# Antibody Fv design against a DUF1737 domain-containing protein

The starting design was an antibody Fv that sat on its target, a DUF1737 domain-containing protein, through its heavy-chain CDR loops. All structures and binding effects here were predicted by computation, and none was measured experimentally.

Target sequence: MYTTPDDRPIYRLLTGKDDRAFCERVSEALVQGWRLYGSPAMTFDANEGCVKVAQAVVWHEADVLKG

Starting design: VH: EVQLVESGGGLVQPGGSLRLSCAASGFTIDLYTMNWVRQAPGKGLEWVGEIDDEPDDPTTHYAESVKGRFTISRDDSKNSLYLQMNSLKTEDTAVYYCARLKTYLSRSGRTIRTMDPWGQGTTVTVSS VL: DIVMTQTPLSLSVTPGQPASISCKSSQSLLKKGNYTFLNWVLQKPGQSPQRLIYEVSKRDSGVPDRFSGSGSGTDFTLKISRVEAEDVGVYYCMQLTRPPTFGQGTKLEIK

Folding the sequences together gives this model.
Amino acid sequence: MYTTPDDRPIYRLLTGKDDRAFCERVSEALVQGWRLYGSPAMTFDANEGCVKVAQAVVWHEADVLKG
Amino acid sequence: EVQLVESGGGLVQPGGSLRLSCAASGFTIDLYTMNWVRQAPGKGLEWVGEIDDEPDDPTTHYAESVKGRFTISRDDSKNSLYLQMNSLKTEDTAVYYCARLKTYLSRSGRTIRTMDPWGQGTTVTVSS
Amino acid sequence: DIVMTQTPLSLSVTPGQPASISCKSSQSLLKKGNYTFLNWVLQKPGQSPQRLIYEVSKRDSGVPDRFSGSGSGTDFTLKISRVEAEDVGVYYCMQLTRPPTFGQGTKLEIK
């Protein structure tokens, strides 16, 4: 099984509210070495009264093949 | 400024329990494995355990000396890390630090793993 | 677990003189992909540990160039070309595979 250098899955779905904190989390993941995979998804969460967002990220393909 | 601040240390009798907290500021802990490290008086550093950043089902690992007695948890919404210490022994007397484990790709494409920042520590004394 | 062994455990150094600290691991720290998760931290008197060197030889921001790290595999060295009073404290090597482990520490004092 392909893993990150941390022996973690190469796929991660980042989720949260549509706010600055979520953008900062995605940015931090990119700085760590994750890459965006696909467009973000959004849905309205009626129970919390806010928009929820998801952004898939994958670990850089070249390092996955090495590891 | 990136900081970790521990709290909750104190004096406790053998067999007692204590809960430590670690509050992060200047970064969010949700993308990082977080660690507890301790230092007995006049001794070196000893890793206590870690909790990874897996959403909803994080994995923990512990040093053999504390396994079964200590439990690490995290609350990413409060940007905080916790250490529940049960069945305390005099050997658990130490300054307890929390620390962030960071694994990332450098700009040259090298994988870097480092432990930074460290908190200031909180003192736990287990004594009769 | 990987055992990290530091020598010496204590150093007393005249200001301006060099210092050298050895750190040996019980097994190779070289990972696939040519990674080595060997770090050095300094704990100054009354303070928490702070990062000094990462990836064997890379200095943290603000660390003077009189500090240098070297080594590979199982043998690693921290050198201070000219010791200054501010360098006093305990130096730890640490490896960051799972589980993390630390050397015993090397206490550096000024003569």
């Amino acid at each position: 099984m392909y893993t990150t250098p941390d022996d973690r899955p190469i796929y991660r779905l980042l989720t949260g509210k549509d706010d600055r904190a979520f953008c900062e989390r995605v940015s931090e993941a990119l700085v760590q070495g994750w890459r965006l995979y696909g467009s973000p998804a959004m849905t309205f969460d009626a129970n919390e009264g806010c928009v929820k967002v998801a952004q898939a990220v994958v670990w850089h393909e070249a390092d996955v093949l090495k590891g | 400024e990136v900081q970790l601040v521990e709290s909750g240390g104190g004096l406790v009798q053998p067999g007692g329990s204590l809960r430590l907290s670690c509050a992060a500021s200047g970064f969010t802990i949700d993308l990082y494995t977080m660690n507890w490290v301790r230092q007995a008086p006049g001794k070196g550093l000893e890793w206590v355990g870690e909790i990874d950043d897996e959403p909803d089902d994080p994995t923990t690992h512990y040093a053999e000396s504390v396994k079964g007695r200590f439990t690490i948890s995290r609350d990413d919404s409060k940007n905080s890390l916790y250490l529940q210490m049960n069945s305390l022994k005099t050997e658990d007397t130490a300054v307890y630090y929390c620390a962030r484990l960071k694994t990332y790709l450098s700009r040259s494409g090298r994988t870097i793993r480092t432990m930074d920042p460290w908190g200031q520590g909180t003192t736990v004394t287990v004594s009769s | 677990d990987i055992v990290m062994t530091q020598t010496p455990l204590s150093l007393s150094v005249t200001p301006g003189q060099p210092a050298s600290i050895s750190c040996k691991s019980s097994q190779s720290l070289l990972k696939k992909g040519n990674y080595t998760f060997l770090n050095w931290v300094l704990q100054k008197p009354g303070q928490s540990p702070q990062r000094l060197i990462y990836e064997v030889s890379k200095r943290d921001s603000g660390v003077p160039d009189r500090f240098s790290g070297s080594g590979s595999g199982t043998d690693f060295t921290l050198k201070i070309s000219r010791v200054e009073a501010e360098d006093v404290g305990v130096y730890y090597c640490m490896q960051l595979t799972r589980p993390p482990t630390f050397g015993q520490g090397t206490k550096l004092e000024i003569k």

Residues are numbered sequentially along each chain. In CDR-H1, Asp30, Leu31 and Tyr32 met the target helix carrying Arg25, Glu28 and Gln32. CDR-H2 set Asp53 and Glu54 against a basic patch formed by target Arg8 and Arg12. CDR-H3 reached target Pro5, Asp6, Gln32, Gly33, Trp59 and His60. Each variant was built on and compared with the incumbent, the best design so far.

## 1. Heavy-chain Thr103Ile

Thr103 in CDR-H3 hydrogen-bonded to target Asp6. With isoleucine, predicted binding was about the same, and the starting design stayed. Ile103 touched Asp6 without the bond, suggesting that the hydroxyl was dispensable.

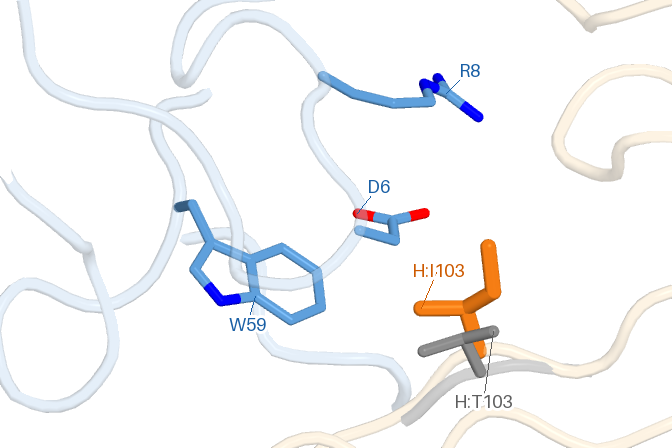
Heavy-chain Thr103Ile (old side chain gray, new orange) with target Asp6, Arg8 and Trp59 (blue). Each close-up shows one of several predicted models, with close polar atoms joined by dashes; the text follows the consensus of the predictions, so the two can differ.

## 2. Light-chain Lys31Arg

Lys31 in CDR-L1 had no lasting target contact. Arginine was predicted to improve binding, and this variant became the incumbent. Arg31 formed a salt bridge with target Asp7 and a hydrogen bond to the Pro5 backbone, probably helped by its longer reach and forked guanidinium group.

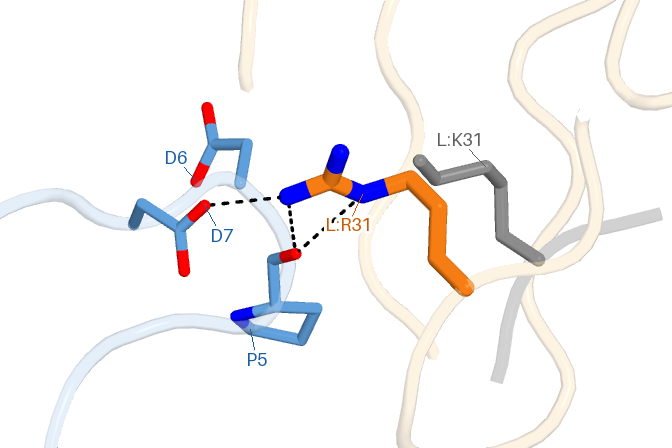
Light-chain Lys31Arg with target Pro5, Asp6 and Asp7.

## 3. Heavy-chain Asp53Trp + Arg113His + light-chain Tyr35Val

Asp53 paired with target Arg12, and Arg113 in CDR-H3 with target Asp6, while Tyr35 in CDR-L1 contacted target Pro5 and Asp63. The variant came out level in the prediction and was not kept. Trp53 lay against target Arg12, Leu14 and Trp34, His113 hydrogen-bonded to Asp6, and Val35 only grazed Pro5. New packing may have offset the lost polar contacts.

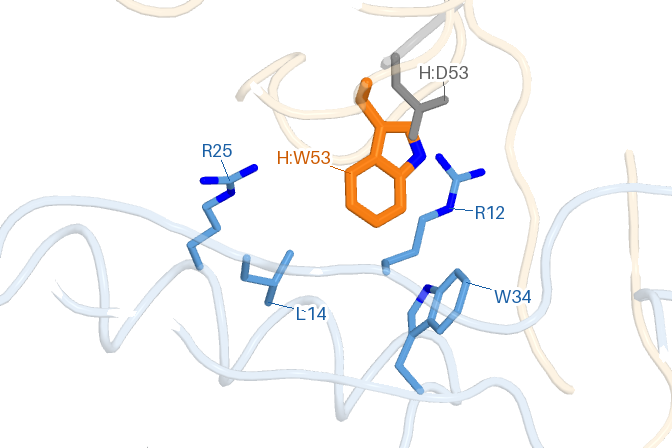
Heavy-chain Asp53Trp with target Arg12, Leu14, Arg25 and Trp34.

## 4. Heavy-chain Tyr104Trp

Tyr104 in CDR-H3 rested on target Gln32. Predicted binding was weaker with tryptophan, which only brushed target Val31 and Gln32. The larger ring apparently fitted poorly in this pose.

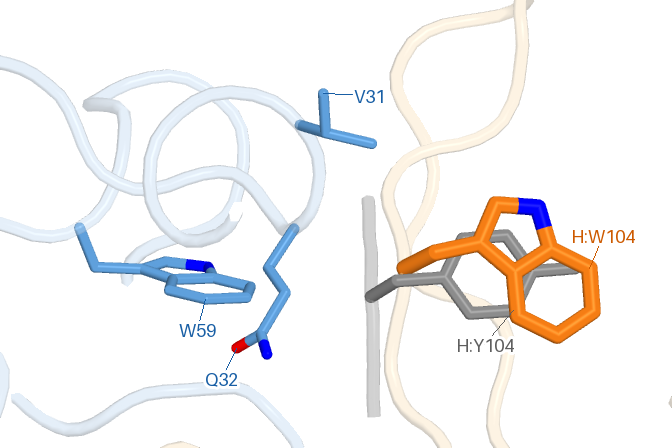
Heavy-chain Tyr104Trp with target Val31, Gln32 and Trp59.

## 5. Heavy-chain Thr33Phe

Thr33 in CDR-H1 had no persistent partner on the target. The variant was predicted to bind worse. Phe33 found no partner either, so it may have added bulk without any return.

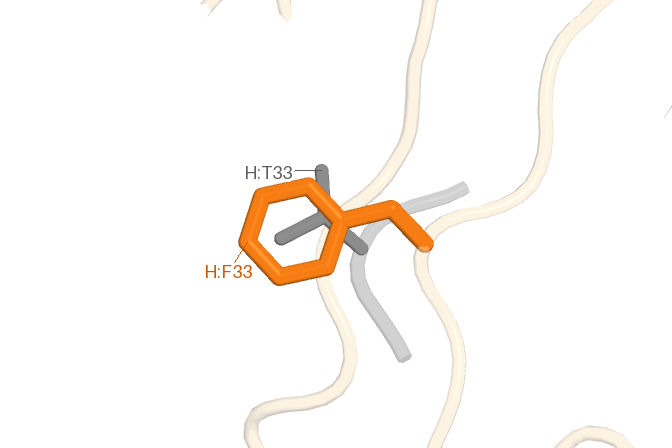
Heavy-chain Thr33Phe, with no target residue near enough to draw.

## 6. Heavy-chain Leu31Arg

Leu31 lay against target Glu28 and Ala29. Arginine was predicted to impair binding severely, and no reliable pose emerged. A long, charged side chain plausibly could not replace leucine's close packing on the helix.

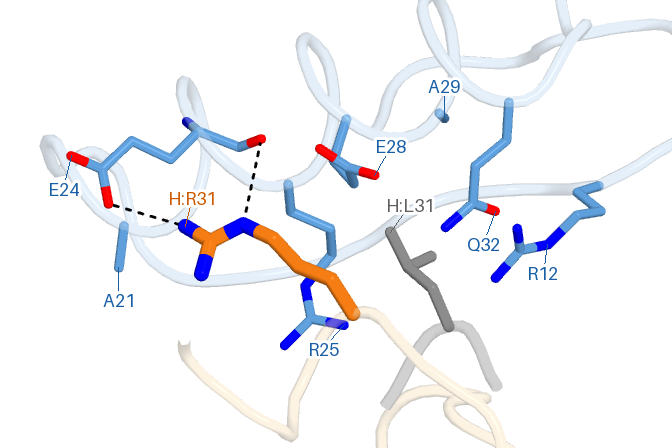
Heavy-chain Leu31Arg with target residues including Arg25, Glu28 and Ala29.

## 7. Heavy-chain Gly109Val

Gly109 in CDR-H3 skimmed target Asp63. Valine came out behind in the prediction. It made only glancing contact with target His60 and Glu61, and may have strained a loop shape that glycine allowed.

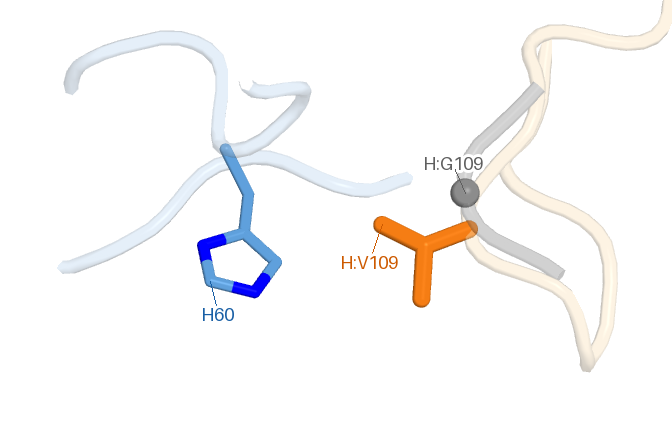
Heavy-chain Gly109Val with target His60.

## 8. Heavy-chain Tyr32His

Tyr32 hydrogen-bonded to target Glu28. Predicted binding was essentially unchanged, so tyrosine stayed. His32 preserved the bond, suggesting that either polar ring could serve.

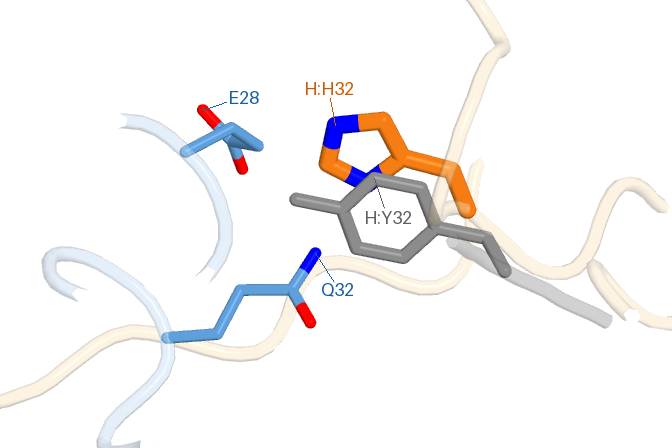
Heavy-chain Tyr32His with target Glu28 and Gln32.

## 9. Light-chain Arg31Tyr

Arg31 engaged target Asp7 and the Pro5 backbone. The tyrosine variant was predicted to bind worse. Tyr31 hydrogen-bonded to Asp7 but lacked the salt bridge and backbone bond, which probably accounted for arginine's advantage.

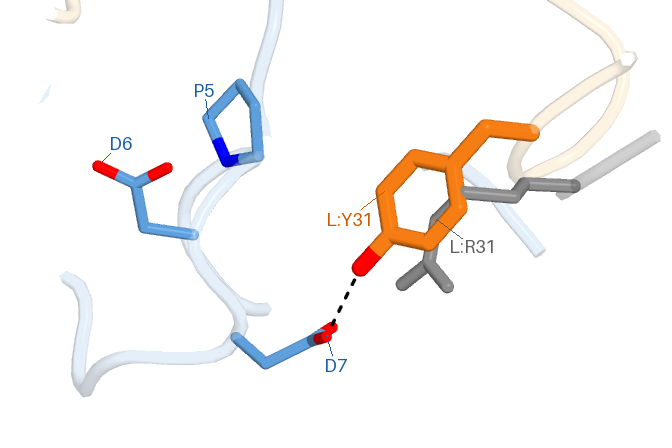
Light-chain Arg31Tyr with target Pro5, Asp6 and Asp7.

## 10. Heavy-chain Leu105Pro + light-chain Lys32Arg + Lys58Asn

Leu105 in CDR-H3 bonded backbone to backbone with target Gln32 and touched Gly33, Trp59, His60 and Asp63. Lys32 in CDR-L1 contacted target Thr3, Asp7 and Leu65, while Lys58 in CDR-L2 had no regular partner. Together the mutations were predicted to impair binding.

Pro105 kept some packing but, having no amide hydrogen, lost the backbone bond. Arg32 gave up the Asp7 salt bridge and engaged target Met1, Thr3 and Thr4, and Asn58 remained unengaged. Either loss could have contributed.

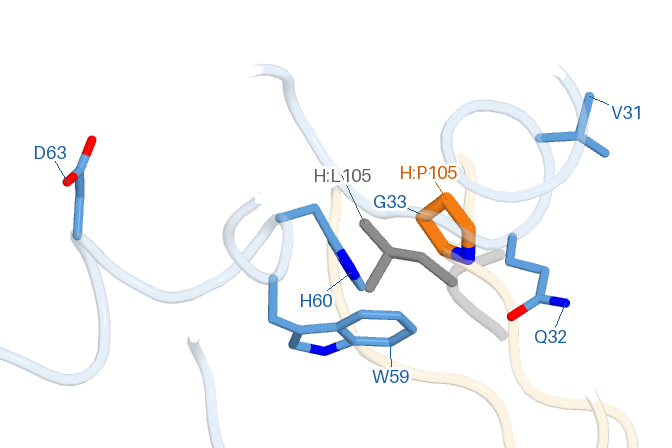
Heavy-chain Leu105Pro with target residues including Gln32, Gly33, Trp59 and His60.

## 11. Heavy-chain Phe27His

Phe27 in CDR-H1 scarcely reached target Glu28. Histidine made no appreciable difference to predicted binding and was not retained. It held no contact, consistent with a peripheral position.

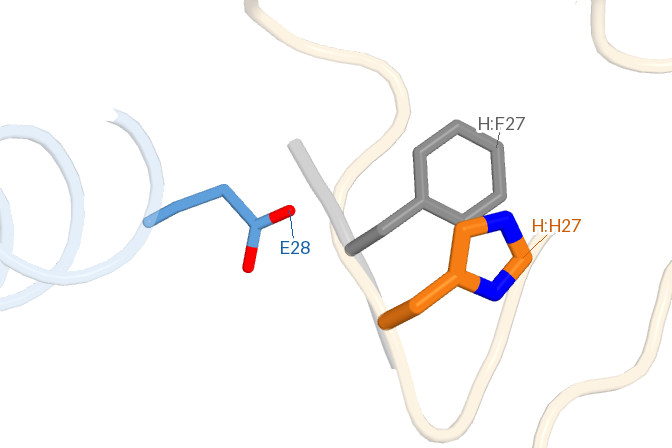
Heavy-chain Phe27His with target Glu28.

## 12. Heavy-chain Leu31Phe + Arg110Gln + light-chain Arg31Glu

Leu31 rested on target Glu28 and Ala29, Arg110 in CDR-H3 grazed target Asp63, and light-chain Arg31 held target Pro5 and Asp7. Predicted binding was far weaker, and the Fv could not be placed with confidence. Crowding at the helix or repulsion between Glu31 and target Asp7 could explain this, but neither was isolated.

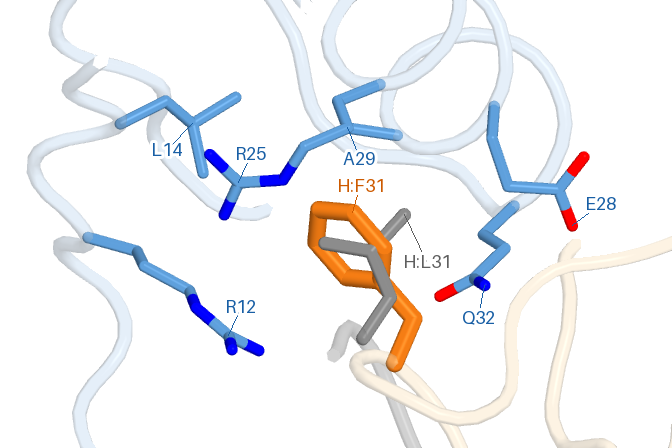
Heavy-chain Leu31Phe with target residues including Arg25, Glu28 and Ala29.

## 13. Heavy-chain Phe27Arg

Phe27, at the fringe of target Glu28, was this time replaced by arginine. The prediction was roughly a tie, and the incumbent stayed. Arg27 formed a salt bridge with Glu28 while heavy-chain Thr28 lost its hydrogen bonds there, possibly an even trade.

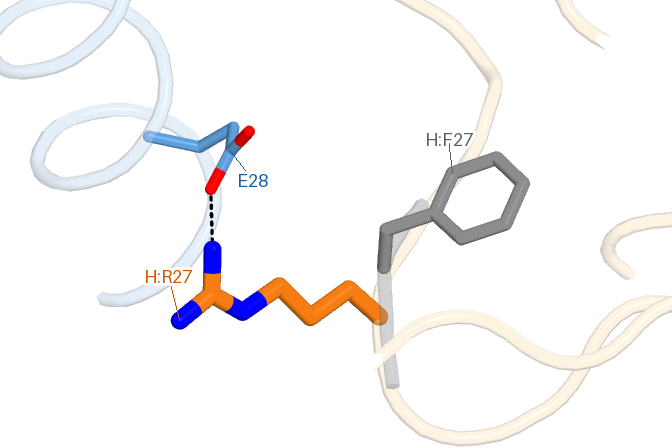
Heavy-chain Phe27Arg with target Glu28.

## 14. Heavy-chain Leu105Pro + light-chain Lys32Arg + Gly33Val

Leu105 held the target's Gln32 backbone, Lys32 paired with target Asp7, and Gly33 in CDR-L1 just reached target Leu65. The variant came out far behind in the prediction, without a dependable pose. It shared Leu105Pro and Lys32Arg with variant 10, so the steeper fall may have reflected valine distorting CDR-L1.

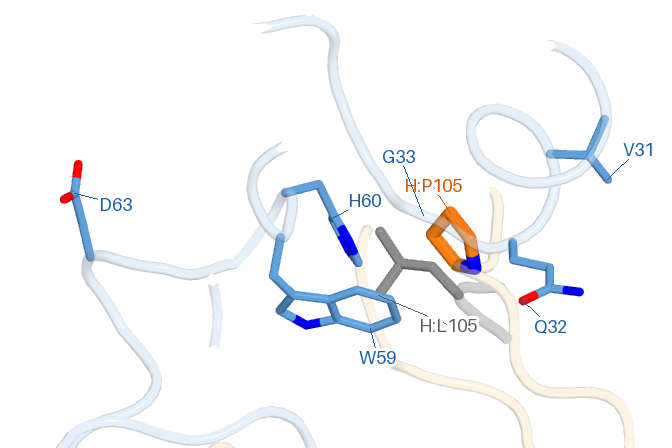
Heavy-chain Leu105Pro with target residues including Val31, Gln32, His60 and Asp63.

## 15. Heavy-chain Thr28Arg + Tyr104Trp + light-chain Lys32Arg

Thr28 in CDR-H1 touched target Arg25 and hydrogen-bonded to Glu28. Tyr104 lay on target Gln32, and Lys32 contacted target Thr3, Asp7 and Leu65. Predicted binding was far stronger, making this the new incumbent.

The pose shifted. Arg28 formed a salt bridge with target Glu24 and bonded to the Ala21 backbone, despite lying near the like charge of Arg25. Trp104 settled on target Val31, and Arg32 bonded to the backbone of target Met1. Tyr104Trp had lost on its own, so its effect may have depended on the new pose, and no single mutation could be credited.

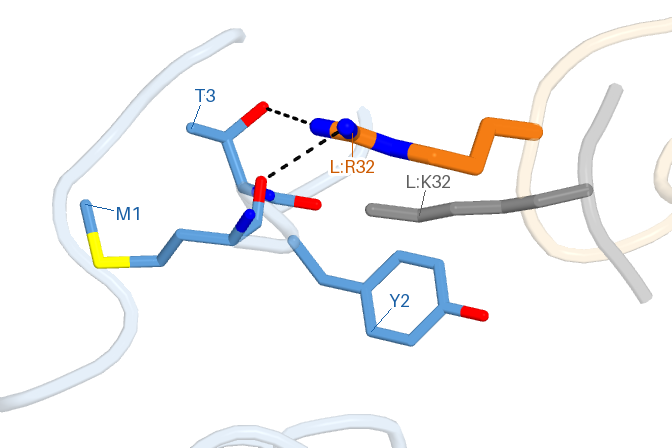
Light-chain Lys32Arg with target Met1, Tyr2 and Thr3, the old binder overlaid on the new pose.

## 16. Heavy-chain Thr33Phe

Thr33 still lacked a stable target contact. On this incumbent, phenylalanine came out ahead in the prediction and was carried forward. Its ring packed against target Asp6 and Arg8, and light-chain Arg98 gained a salt bridge with target Asp7. The shifted pose had probably brought within reach a surface unavailable in variant 5.

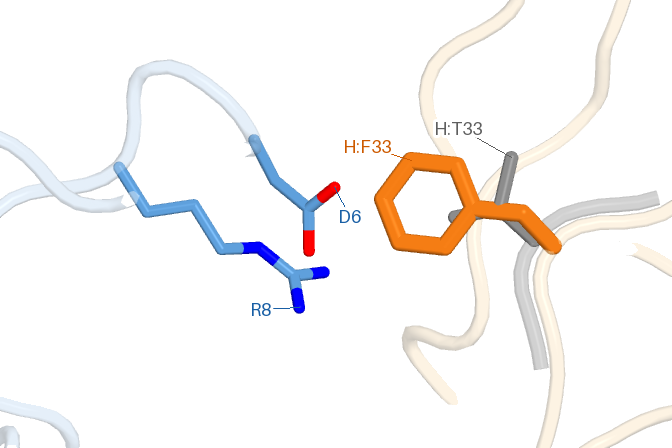
Heavy-chain Thr33Phe with target Asp6 and Arg8.

## 17. Heavy-chain Pro55Asp

Pro55 in CDR-H2 leaned on target Arg25. Aspartate was predicted to impair binding. It gained a salt bridge with Arg25, but heavy-chain Phe33, Asp52 and Trp104 lost contacts with target Asp6, Arg8 and Val31, respectively. Proline's rigidity may have supported that wider arrangement.

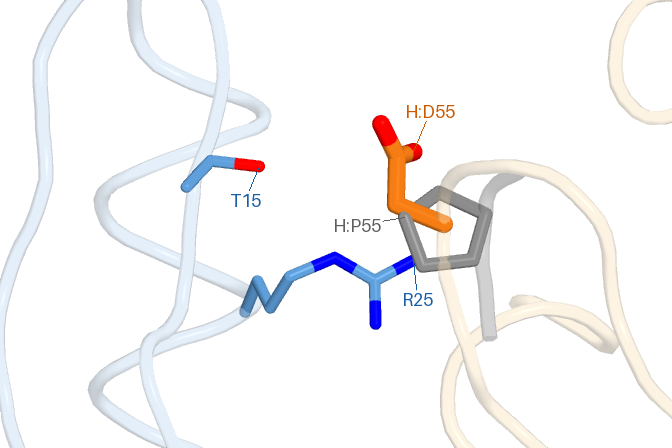
Heavy-chain Pro55Asp with target Thr15 and Arg25.

## Final design

Variant 16 was the best overall, carrying heavy-chain Thr28Arg + Thr33Phe + Tyr104Trp and light-chain Lys31Arg + Lys32Arg. It was predicted to bind far better than the starting design, with a confidently modelled interface.

Final sequence: VH: EVQLVESGGGLVQPGGSLRLSCAASGFRIDLYFMNWVRQAPGKGLEWVGEIDDEPDDPTTHYAESVKGRFTISRDDSKNSLYLQMNSLKTEDTAVYYCARLKTWLSRSGRTIRTMDPWGQGTTVTVSS VL: DIVMTQTPLSLSVTPGQPASISCKSSQSLLRRGNYTFLNWVLQKPGQSPQRLIYEVSKRDSGVPDRFSGSGSGTDFTLKISRVEAEDVGVYYCMQLTRPPTFGQGTKLEIK

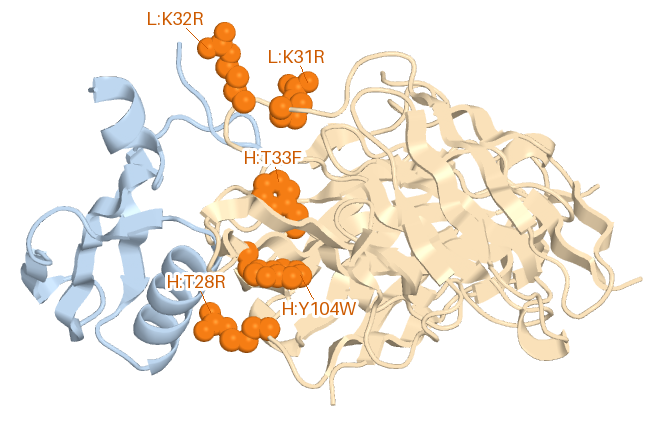
The final complex, with the target pale blue, the binder pale orange and side chains differing from the start as orange spheres.

## What the target wants from a binder

The predictions favored matching each charged patch. Acidic heavy-chain residues at 30 and 52–54 faced target Arg8, Arg12 and Arg25, while heavy-chain Arg28, heavy-chain Arg113 and light-chain Arg98 met target Glu24, Asp6 and Asp7, respectively. Arginine was also preferred at light-chain 31 in the earlier pose, though it was not among the final contacts.

For packing, they favored heavy-chain Leu31 and a polar ring at 32 against the helix, Pro55 beside target Arg25, and Leu105 with its backbone free to hydrogen-bond. Heavy-chain Phe33 and Trp104 suited the interface only after the pose shifted.

The predictions argued against arginine at heavy-chain 31, valine in place of heavy-chain Gly109, and adding a salt bridge at the expense of surrounding contacts. On evidence from combinations only, they also disfavored heavy-chain Phe31 and Pro105, and light-chain Glu31 and Val33.